# Side-chain changes at a nanobody interface with a Chaetomiaceae protein

The surface covered by the starting nanobody was a largely helical face of Fffdb596-a682-419e-947d-cf7e28dbb15f, a target from the Chaetomiaceae, where aromatic and aliphatic side chains lay beside charged ones. All structures and binding outcomes were computed from models of the complex, and none was measured.

Target sequence: MSRRNVLDFADQFVPFVPVAVQAHHLVNHLLQSGCDWGRLYGEALRGWFLANHGSDEERWFDAIISELKWRG

Starting binder sequence: DVQLVESGGGVVQPGGSLRLSCVASGYTHRPYGIGWYRQAPGKEREKVAHIDDGGYILYADSAKGRFTISRDESKNTVYLQMNSLRPEDTAAYYCRAGDHGQSTYYWGQGTLVTVSS

Modelled complex:
């Protein structure tokens, strides 16, 4: 399996689970695993910005950013 | 709630400059980011530039090196300085305020930019 971006929408999104619940669990897991908060935030903000406005990918990164800000 | 008013649009020749302003008023419980979007006729609205509440700044590839977003906190105003304008920059420009993951977003009414010789 190729090395993946831990926030990559195509690798992480699971259908039929609310995006906010997925984001909560992923962010929890990554922070508990020692991932740097600032690096995750930067990656998520860039992903959000590059996603097409109104897309599912935008909503995914939006949820990740929201989770990180609650913890930050 | 936040109210946003854009200004600074107009008609300019290619290579010209305009500075857009987005004046925000109102109250939120949390700091918010402000971004500039644009929509040309027949196209979807797209992100141009963003400044988040922590000061992180992002630009679309089409804007890098030509546009500069900035914030004057004393005036609750976010600017978009647009230099080296091209005909393909012609669009209605909107500012948006909101926090990520929130269902409440605030849009301005837009200001029209036309780049034509």
């Amino acid at each position: 399996m190729s090395r993946r971006n831990v926030l990559d929408f195509a690798d992480q999104f699971v259908p039929f689970v609310p995006v906010a619940v997925q984001a909560h669990h992923l962010v929890n897991h990554l922070l508990q695993s020692g991932c740097d908060w600032g690096r995750l935030y930067g990656e998520a903000l860039r992903g959000w910005f590059l996603a097409n406005h109104g897309s599912d990918e935008e909503r995914w990164f939006d949820a990740i950013i929201s989770e990180l800000k609650w913890r930050g | 709630d936040v109210q946003l008013v854009e200004s600074g649009g107009g008609v300019v020749q290619p290579g010209g400059s305009l500075r857009l302003s987005c004046v925000a008023s109102g109250y939120t419980h949390r700091p918010y980011g402000i971004g500039w979007y644009r929509q040309a006729p027949g196209k979807e609205r797209e992100k141009v530039a963003h400044i988040d509440d922590g000061g992180y700044i992002l630009y679309a590839d089409s804007a890098k090196g030509r546009f500069t977003i900035s914030r004057d906190e004393s005036k609750n105003t976010v600017y978009l300085q647009m230099n080296s304008l091209r005909p393909e920059d012609t669009a209605a420009y909107y500012c948006r305020a909101g926090d990520h993951g929130q269902s409440t977003y605030y849009w301005g009414q837009g200001t029209l930019v036309t780049v034509s010789s």

Numbering is sequential along each chain and follows no antibody scheme. Initially, the binder's CDR2 lay against target Y41, L45, R46, W48 and F49, its CDR3 reached W48, D62, I65 and S66, and both loops formed salt bridges with K69. Framework residues met target W48, F49, A51, H53 and E58. Each trial changed the best binder so far, called the parent sequence.

## CDR2 and CDR3 along the aromatic face

Trial 1 introduced G54L in CDR2 and G98I in CDR3, replacing glycines that had no stable contact with the target. With these in place, the binder was predicted to bind better, and both were kept. L54 packed against target W37 and Y41, and I98 against W48, while binder D99 lost its salt bridge to target K69. Covering aromatic surface with nonpolar side chains probably helped, although the two contributions could not be separated.

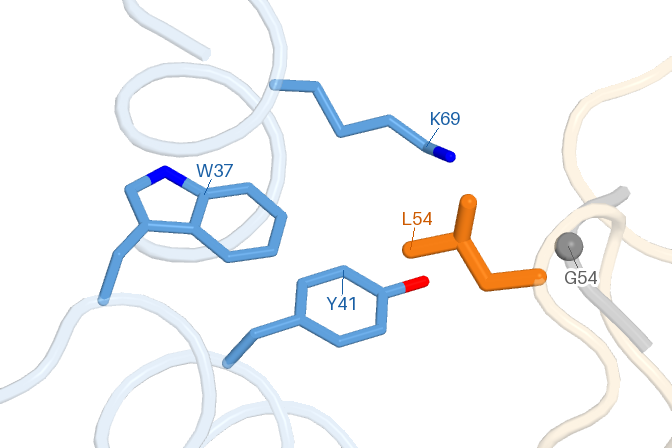
G54L is shown with target W37, Y41 and K69, with the old side chain gray, the new one orange and target residues blue. Throughout, dashed lines are the polar contacts of just the one model drawn; the text goes by what most predictions agree on, which may be fewer bonds.

Trial 2 made Y56P in CDR2, where the tyrosine had rested on target Y41 and L45. Predicted affinity rose, and the change was carried forward. P56 touched only L45, but binder D52 now also reached target L45, and binder L54 reached K69. Proline restricts the backbone and may have settled the loop in a shape that suited its neighbours.

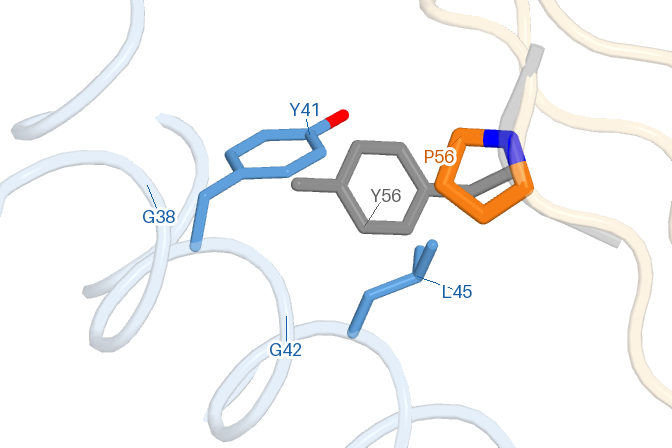
Y56P is shown with target G38, Y41, G42 and L45.

Trial 3 combined L54Y with G101E. The leucine had packed on target W37, Y41 and K69, and the CDR3 glycine had made a backbone hydrogen bond to D62. The parent sequence was predicted to remain the better binder. Y54 no longer reached W37, E101 lay against K69 without forming a salt bridge, and binder D53 lost its own bridge to that lysine. Either change could have been responsible.

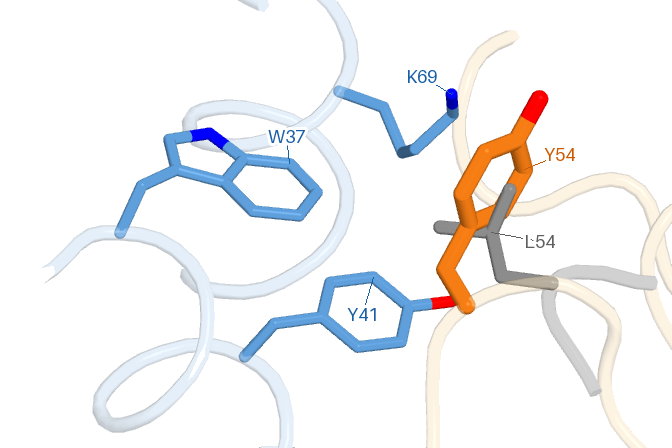
L54Y is shown with target W37, Y41 and K69.

Trial 4 tested L54V alone, shortening the side chain that spanned target W37, Y41 and K69. In this binder, the change was predicted to reduce binding. Valine kept the aromatic contacts but fell short of K69, and the salt bridge from binder D53 disappeared again. Leucine's extra reach may have helped hold this part of the loop in position.

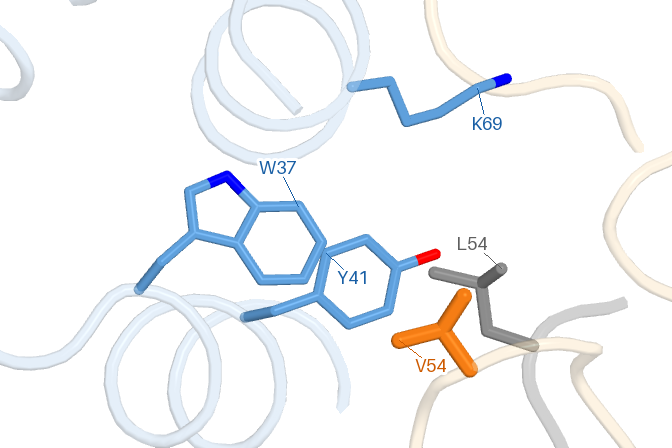
L54V is shown with target W37, Y41 and K69.

## The loops around target L45, D62 and K69

Trial 5 made G101R at the glycine whose backbone bonded to target D62. With arginine in place, modelled binding was about the same, and the parent sequence stayed. R101 made backbone hydrogen bonds to target S66 and W70 and packed on K69 and W70. These gains may have been offset by the lost bond to D62 and by placing a positive charge near a lysine.

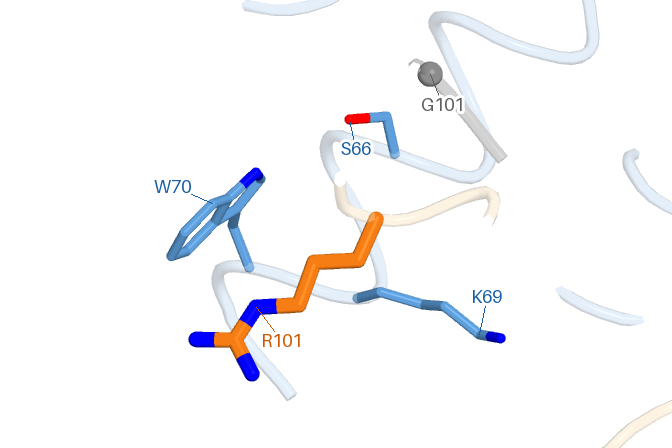
G101R is shown with target S66, K69 and W70, with the old binder laid onto the new pose.

Trial 6 paired D52Y with Y59F in CDR2. D52 had hydrogen-bonded to target Y41 and packed on Y41 and L45, whereas Y59 only grazed F49. Predicted affinity fell sharply. Y52 retained only L45, binder L54 left target Y41 and K69, and binder D99 replaced D53 as the salt-bridge partner of K69. Since F59 remained marginal, crowding by the larger residue at 52 was the likelier cause, though it was not tested alone.

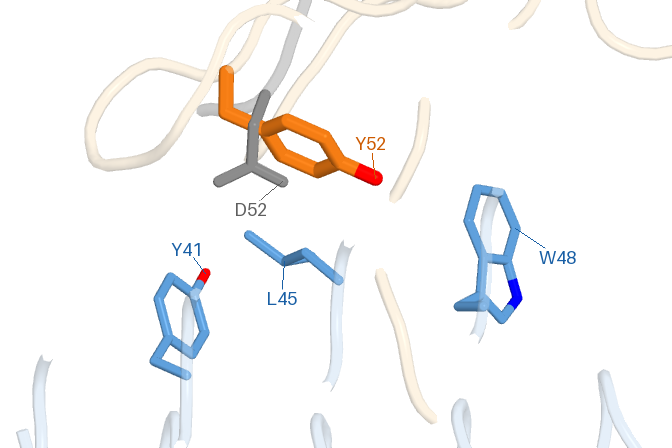
D52Y is shown with target Y41, L45 and W48.

Trial 7 combined H100F with G101R. The histidine had packed on target W48 and I65, and both it and the glycine had hydrogen-bonded to D62. The parent sequence was predicted to be outperformed, so both changes were adopted. F100 packed on target L45, W48, D62 and I65 and made a backbone hydrogen bond to S66, while R101 repeated its earlier contacts. Because G101R alone had made little difference, the gain probably came from the more hydrophobic ring at 100, possibly helped by the arginine.

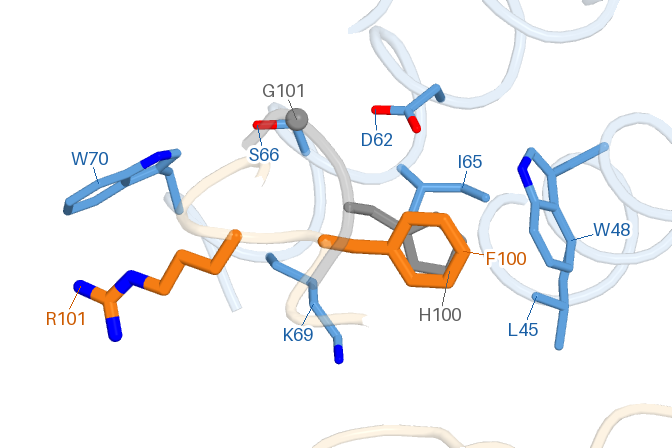
H100F and G101R are shown with target L45, W48, D62, I65, S66, K69 and W70.

## CDR1 and the later part of CDR3

Trial 8 introduced G33S and I34H in CDR1, where neither original residue had a lasting target contact. The pair was predicted to leave binding essentially unaltered and was not kept. Neither replacement engaged the target, which probably explained the indifference. Target K69 exchanged its contact with binder L54 for one with F100, which in turn left target D62.

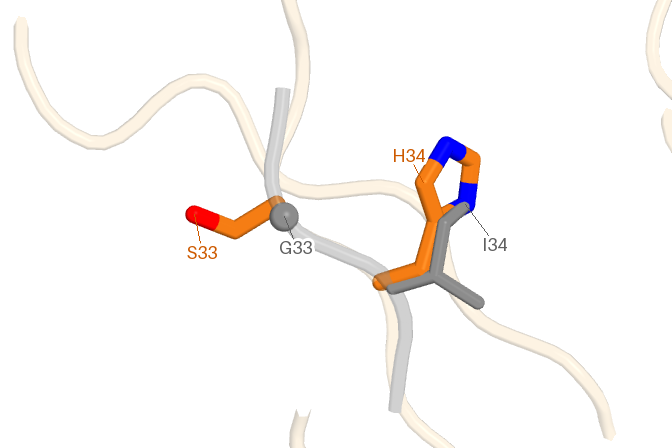
G33S and I34H are shown, with no target residue close enough to be drawn.

Trial 9 joined I34H, at a position without target contact, to Y105S, which removed a CDR3 tyrosine hydrogen-bonded to target D62. The resulting binder was expected to bind about as well, and the parent sequence was retained. Neither new residue held a contact. In the framework, binder R45 gained packing on target H53, and binder K47 bonded to the backbone of target F49. Either these compensated or the tyrosine's bond had contributed little.

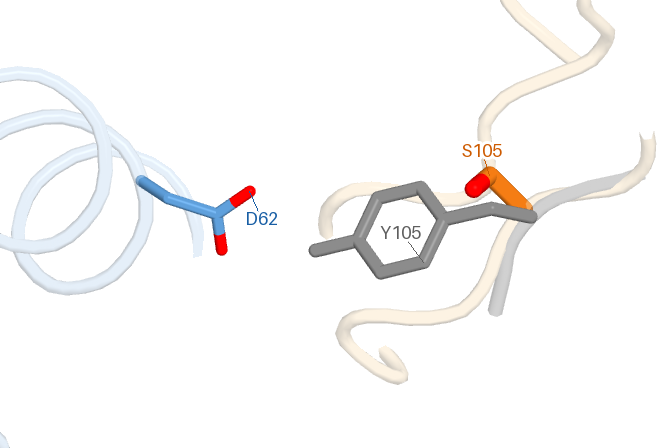
Y105S is shown with target D62.

Trial 10 made Q102L, replacing a CDR3 glutamine that only brushed target W70. Computed affinity held steady, and the change was not carried forward. L102 did pack on W70, a chemically reasonable pairing, but the contact may have been too peripheral to matter.

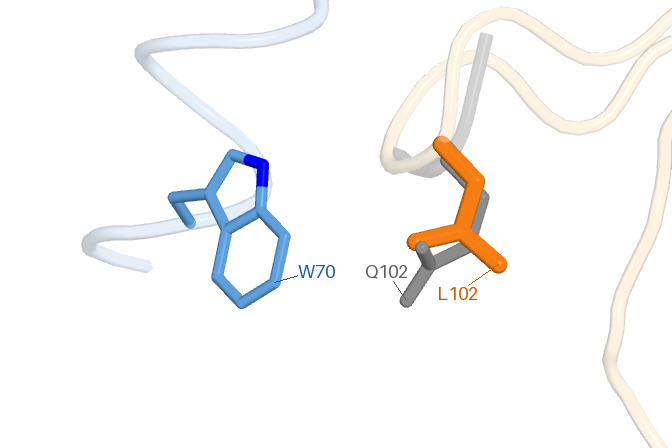
Q102L is shown with target W70.

## Target L45 and F49, and the loop margins

Trial 11 made L58D in CDR2, where leucine had packed against target L45 and F49. The parent sequence was predicted to be by far the better binder. The pose shifted, leaving D58 salt-bridged to target K69 and against W70. Binder L54 lost target W37 and K69, and binder R101 lost its bond to S66. Burying a carboxylate against nonpolar groups is costly, which probably drove the rearrangement, and the new salt bridge did not compensate.

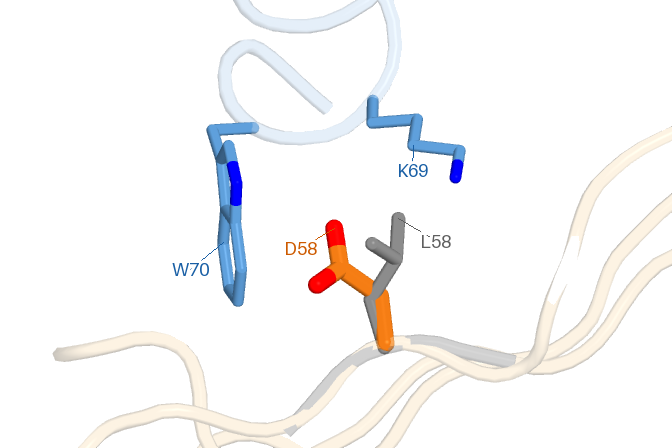
L58D is shown with target K69 and W70, with the old binder laid onto the new pose.

Trial 12 combined D99N with Y105S. D99 had no regular target contact in this parent sequence, while Y105 bonded to target D62. The changes were predicted to have no appreciable effect on binding and were set aside. Neither N99 nor S105 engaged the target. The charge at 99 appeared dispensable, consistent with its salt bridge having already been lost.

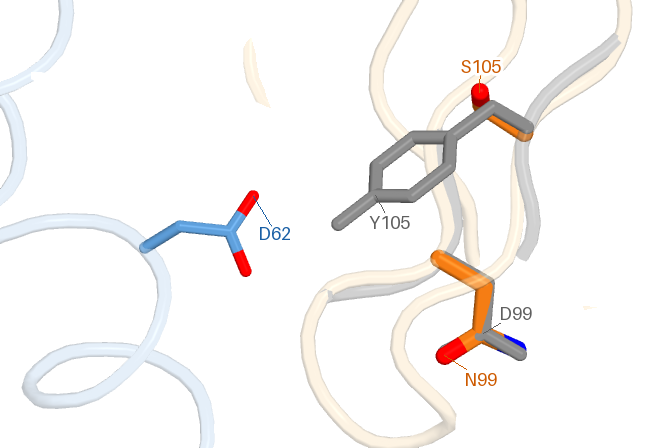
Y105S and D99N are shown with target D62.

Trial 13 introduced G33S in CDR1 and T104L in CDR3, both at positions without steady target contact. With these in place, modelled binding was comparable, and the parent sequence stood. Neither new side chain found a partner, and target K69 again passed from binder L54 to F100. Added hydrophobicity apparently offered nothing where there was no target surface to cover.

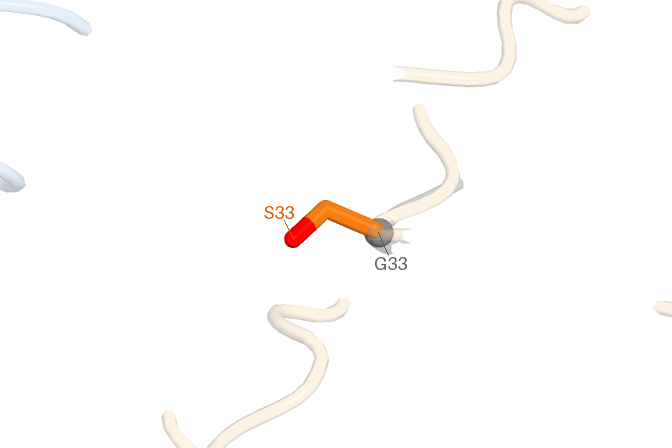
G33S is shown, with no target residue close enough to be drawn.

## Target W48, D62 and I65, and the surrounding loops

Trial 14 paired R96T with F100L in CDR3. R96 had only skimmed target W48, H53 and E58, while F100 packed on L45, W48, D62 and I65 and bonded to S66 through its backbone. Predicted affinity dropped steeply. T96 made no stable contact, L100 touched only I65 and K69, and binder D53 lost its salt bridge. Leucine seemed unable to fill the space the ring had occupied, though R96T may also have contributed.

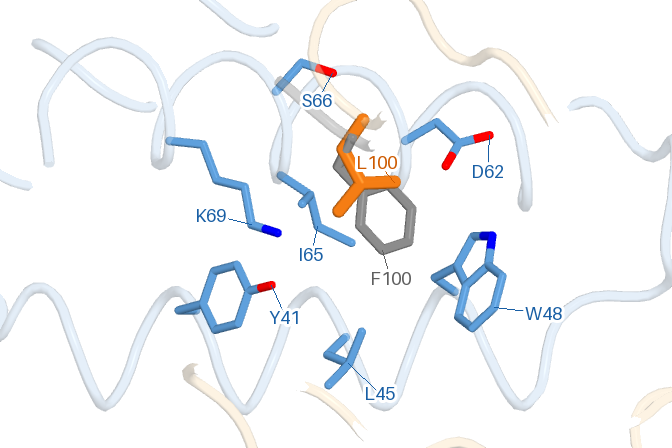
F100L is shown with target Y41, L45, W48, D62, I65, S66 and K69.

Trial 15 tested Y105S by itself, removing the tyrosine that bonded to target D62. The parent sequence was predicted to be roughly matched and was not replaced. S105 made no contact, and no others appeared in compensation. The hydrogen bond therefore seemed to be worth little, perhaps because water could satisfy the aspartate equally well.

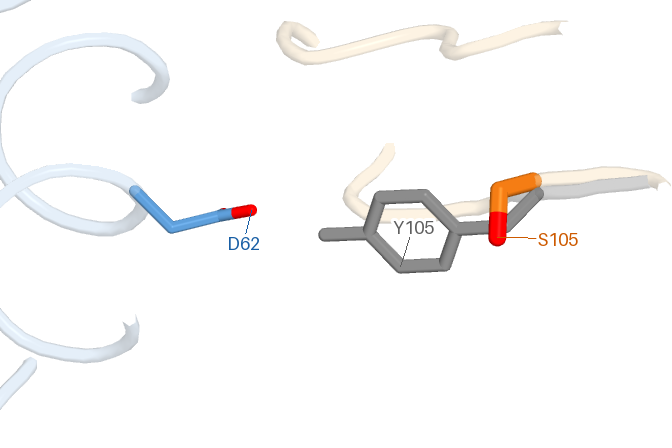
Y105S is shown with target D62.

Trial 16 combined L54F with F100S. L54 had spanned target W37, Y41 and K69, and F100 had lain among L45, W48, D62 and I65. Together the changes were predicted to reduce binding greatly. F54 preserved the leucine's contacts, but S100 scarcely reached K69 and lost the ring's partners. Binder I98 also left target W48, and binder D53 lost its salt bridge. This pointed to the small, polar serine as the main cause, without clearing L54F.

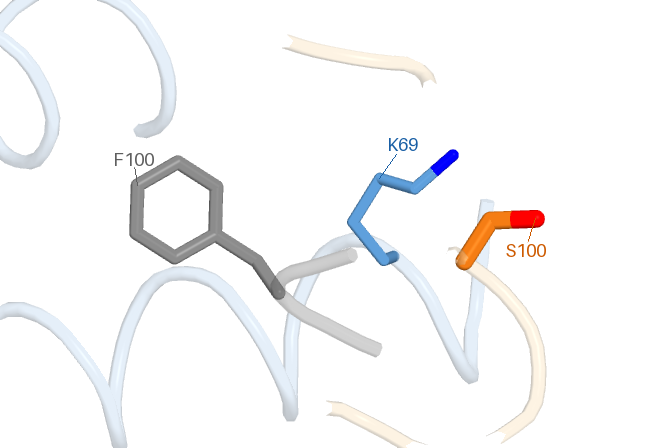
F100S is shown with target K69, with the old binder laid onto the new pose.

Trial 17 introduced Y59K and F100V, replacing the tyrosine that grazed target F49 and the ring seated against L45, W48, D62 and I65. The new binder was expected to bind far more weakly. K59 stayed marginal, while V100 touched only target S66 and K69. Binder I98 lost target W48, and binder R101 lost its contacts with S66 and K69. Although Y59K was not isolated, the result again suggested that CDR3 needed a ring at 100 to sit properly.

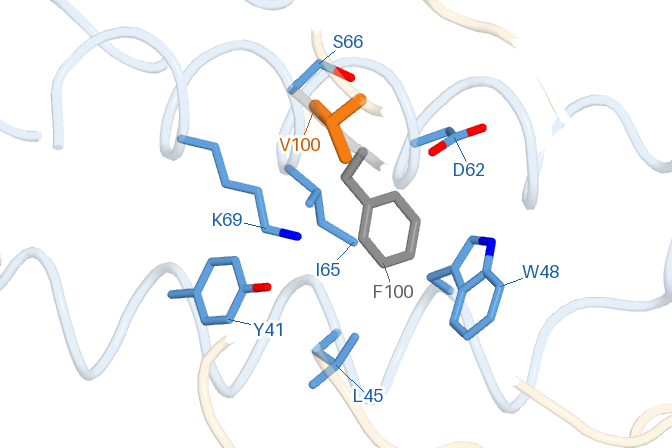
F100V is shown with target Y41, L45, W48, D62, I65, S66 and K69.

Trial 18 tested G33S alone, at the CDR1 glycine that lacked a target contact. Computed affinity was essentially unchanged, and the parent sequence was kept. S33 did not engage the target. As in trial 8, target K69 switched from binder L54 to F100, which left target D62, suggesting that these particular contacts could be traded at little cost.

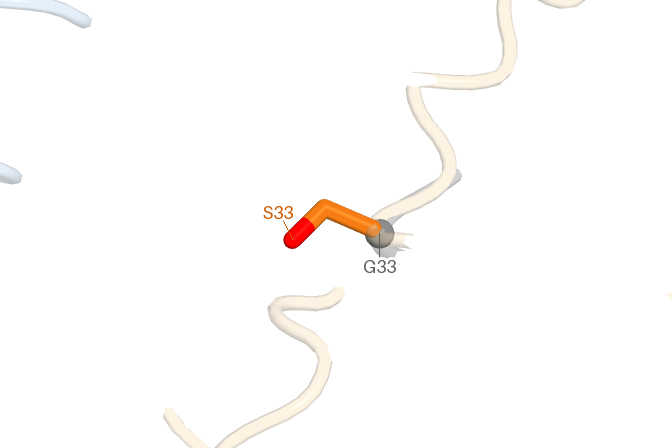
G33S is shown, with no target residue close enough to be drawn.

## The resulting interface

The best design came from trial 7 and carried G54L, Y56P, G98I, H100F and G101R. It was predicted to bind far better than the starting nanobody, with a confidently modelled interface.

Final binder sequence: DVQLVESGGGVVQPGGSLRLSCVASGYTHRPYGIGWYRQAPGKEREKVAHIDDLGPILYADSAKGRFTISRDESKNTVYLQMNSLRPEDTAAYYCRAIDFRQSTYYWGQGTLVTVSS

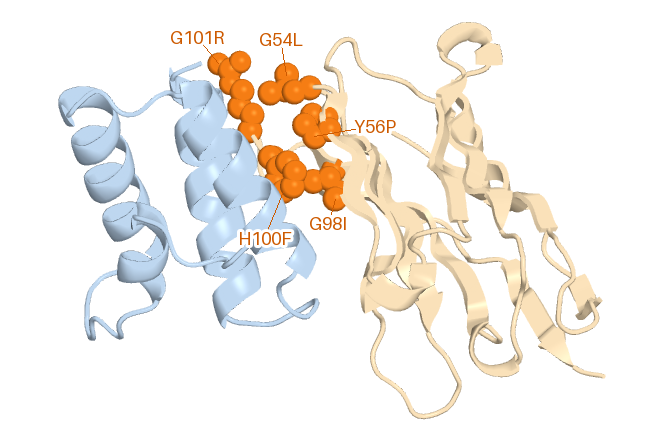
The whole final complex is shown with the target pale blue, the binder pale orange and side chains that differ from the start as orange spheres.

The predictions favored nonpolar coverage of target W37, Y41, L45, W48, F49 and I65. In CDR3, this meant an aromatic ring at binder position 100, with phenylalanine preferred to histidine, and isoleucine at 98 against target W48, although isoleucine was never assessed alone. In CDR2, they favored leucine at 54 and 58, proline at 56 and a small hydrogen-bonding aspartate at 52. The salt bridge from binder D53 to target K69 was missing in most designs predicted to be weaker, which argued for preserving it. Binder framework residues Y37, K47 and W107, along with H50 in CDR2, completed the interface but were not varied.

The predictions argued against a negative charge at binder position 58 and valine at 54. Less directly, they disfavored leucine, valine or serine at 100 and a bulky ring at 52. The changes tried at binder positions 33, 34, 99, 102, 104 and 105 were tolerated without predicted benefit, as was arginine alone at 101. Overall, the models favored side chains shaped to fit the target's hydrophobic face over additional contacts around its rim.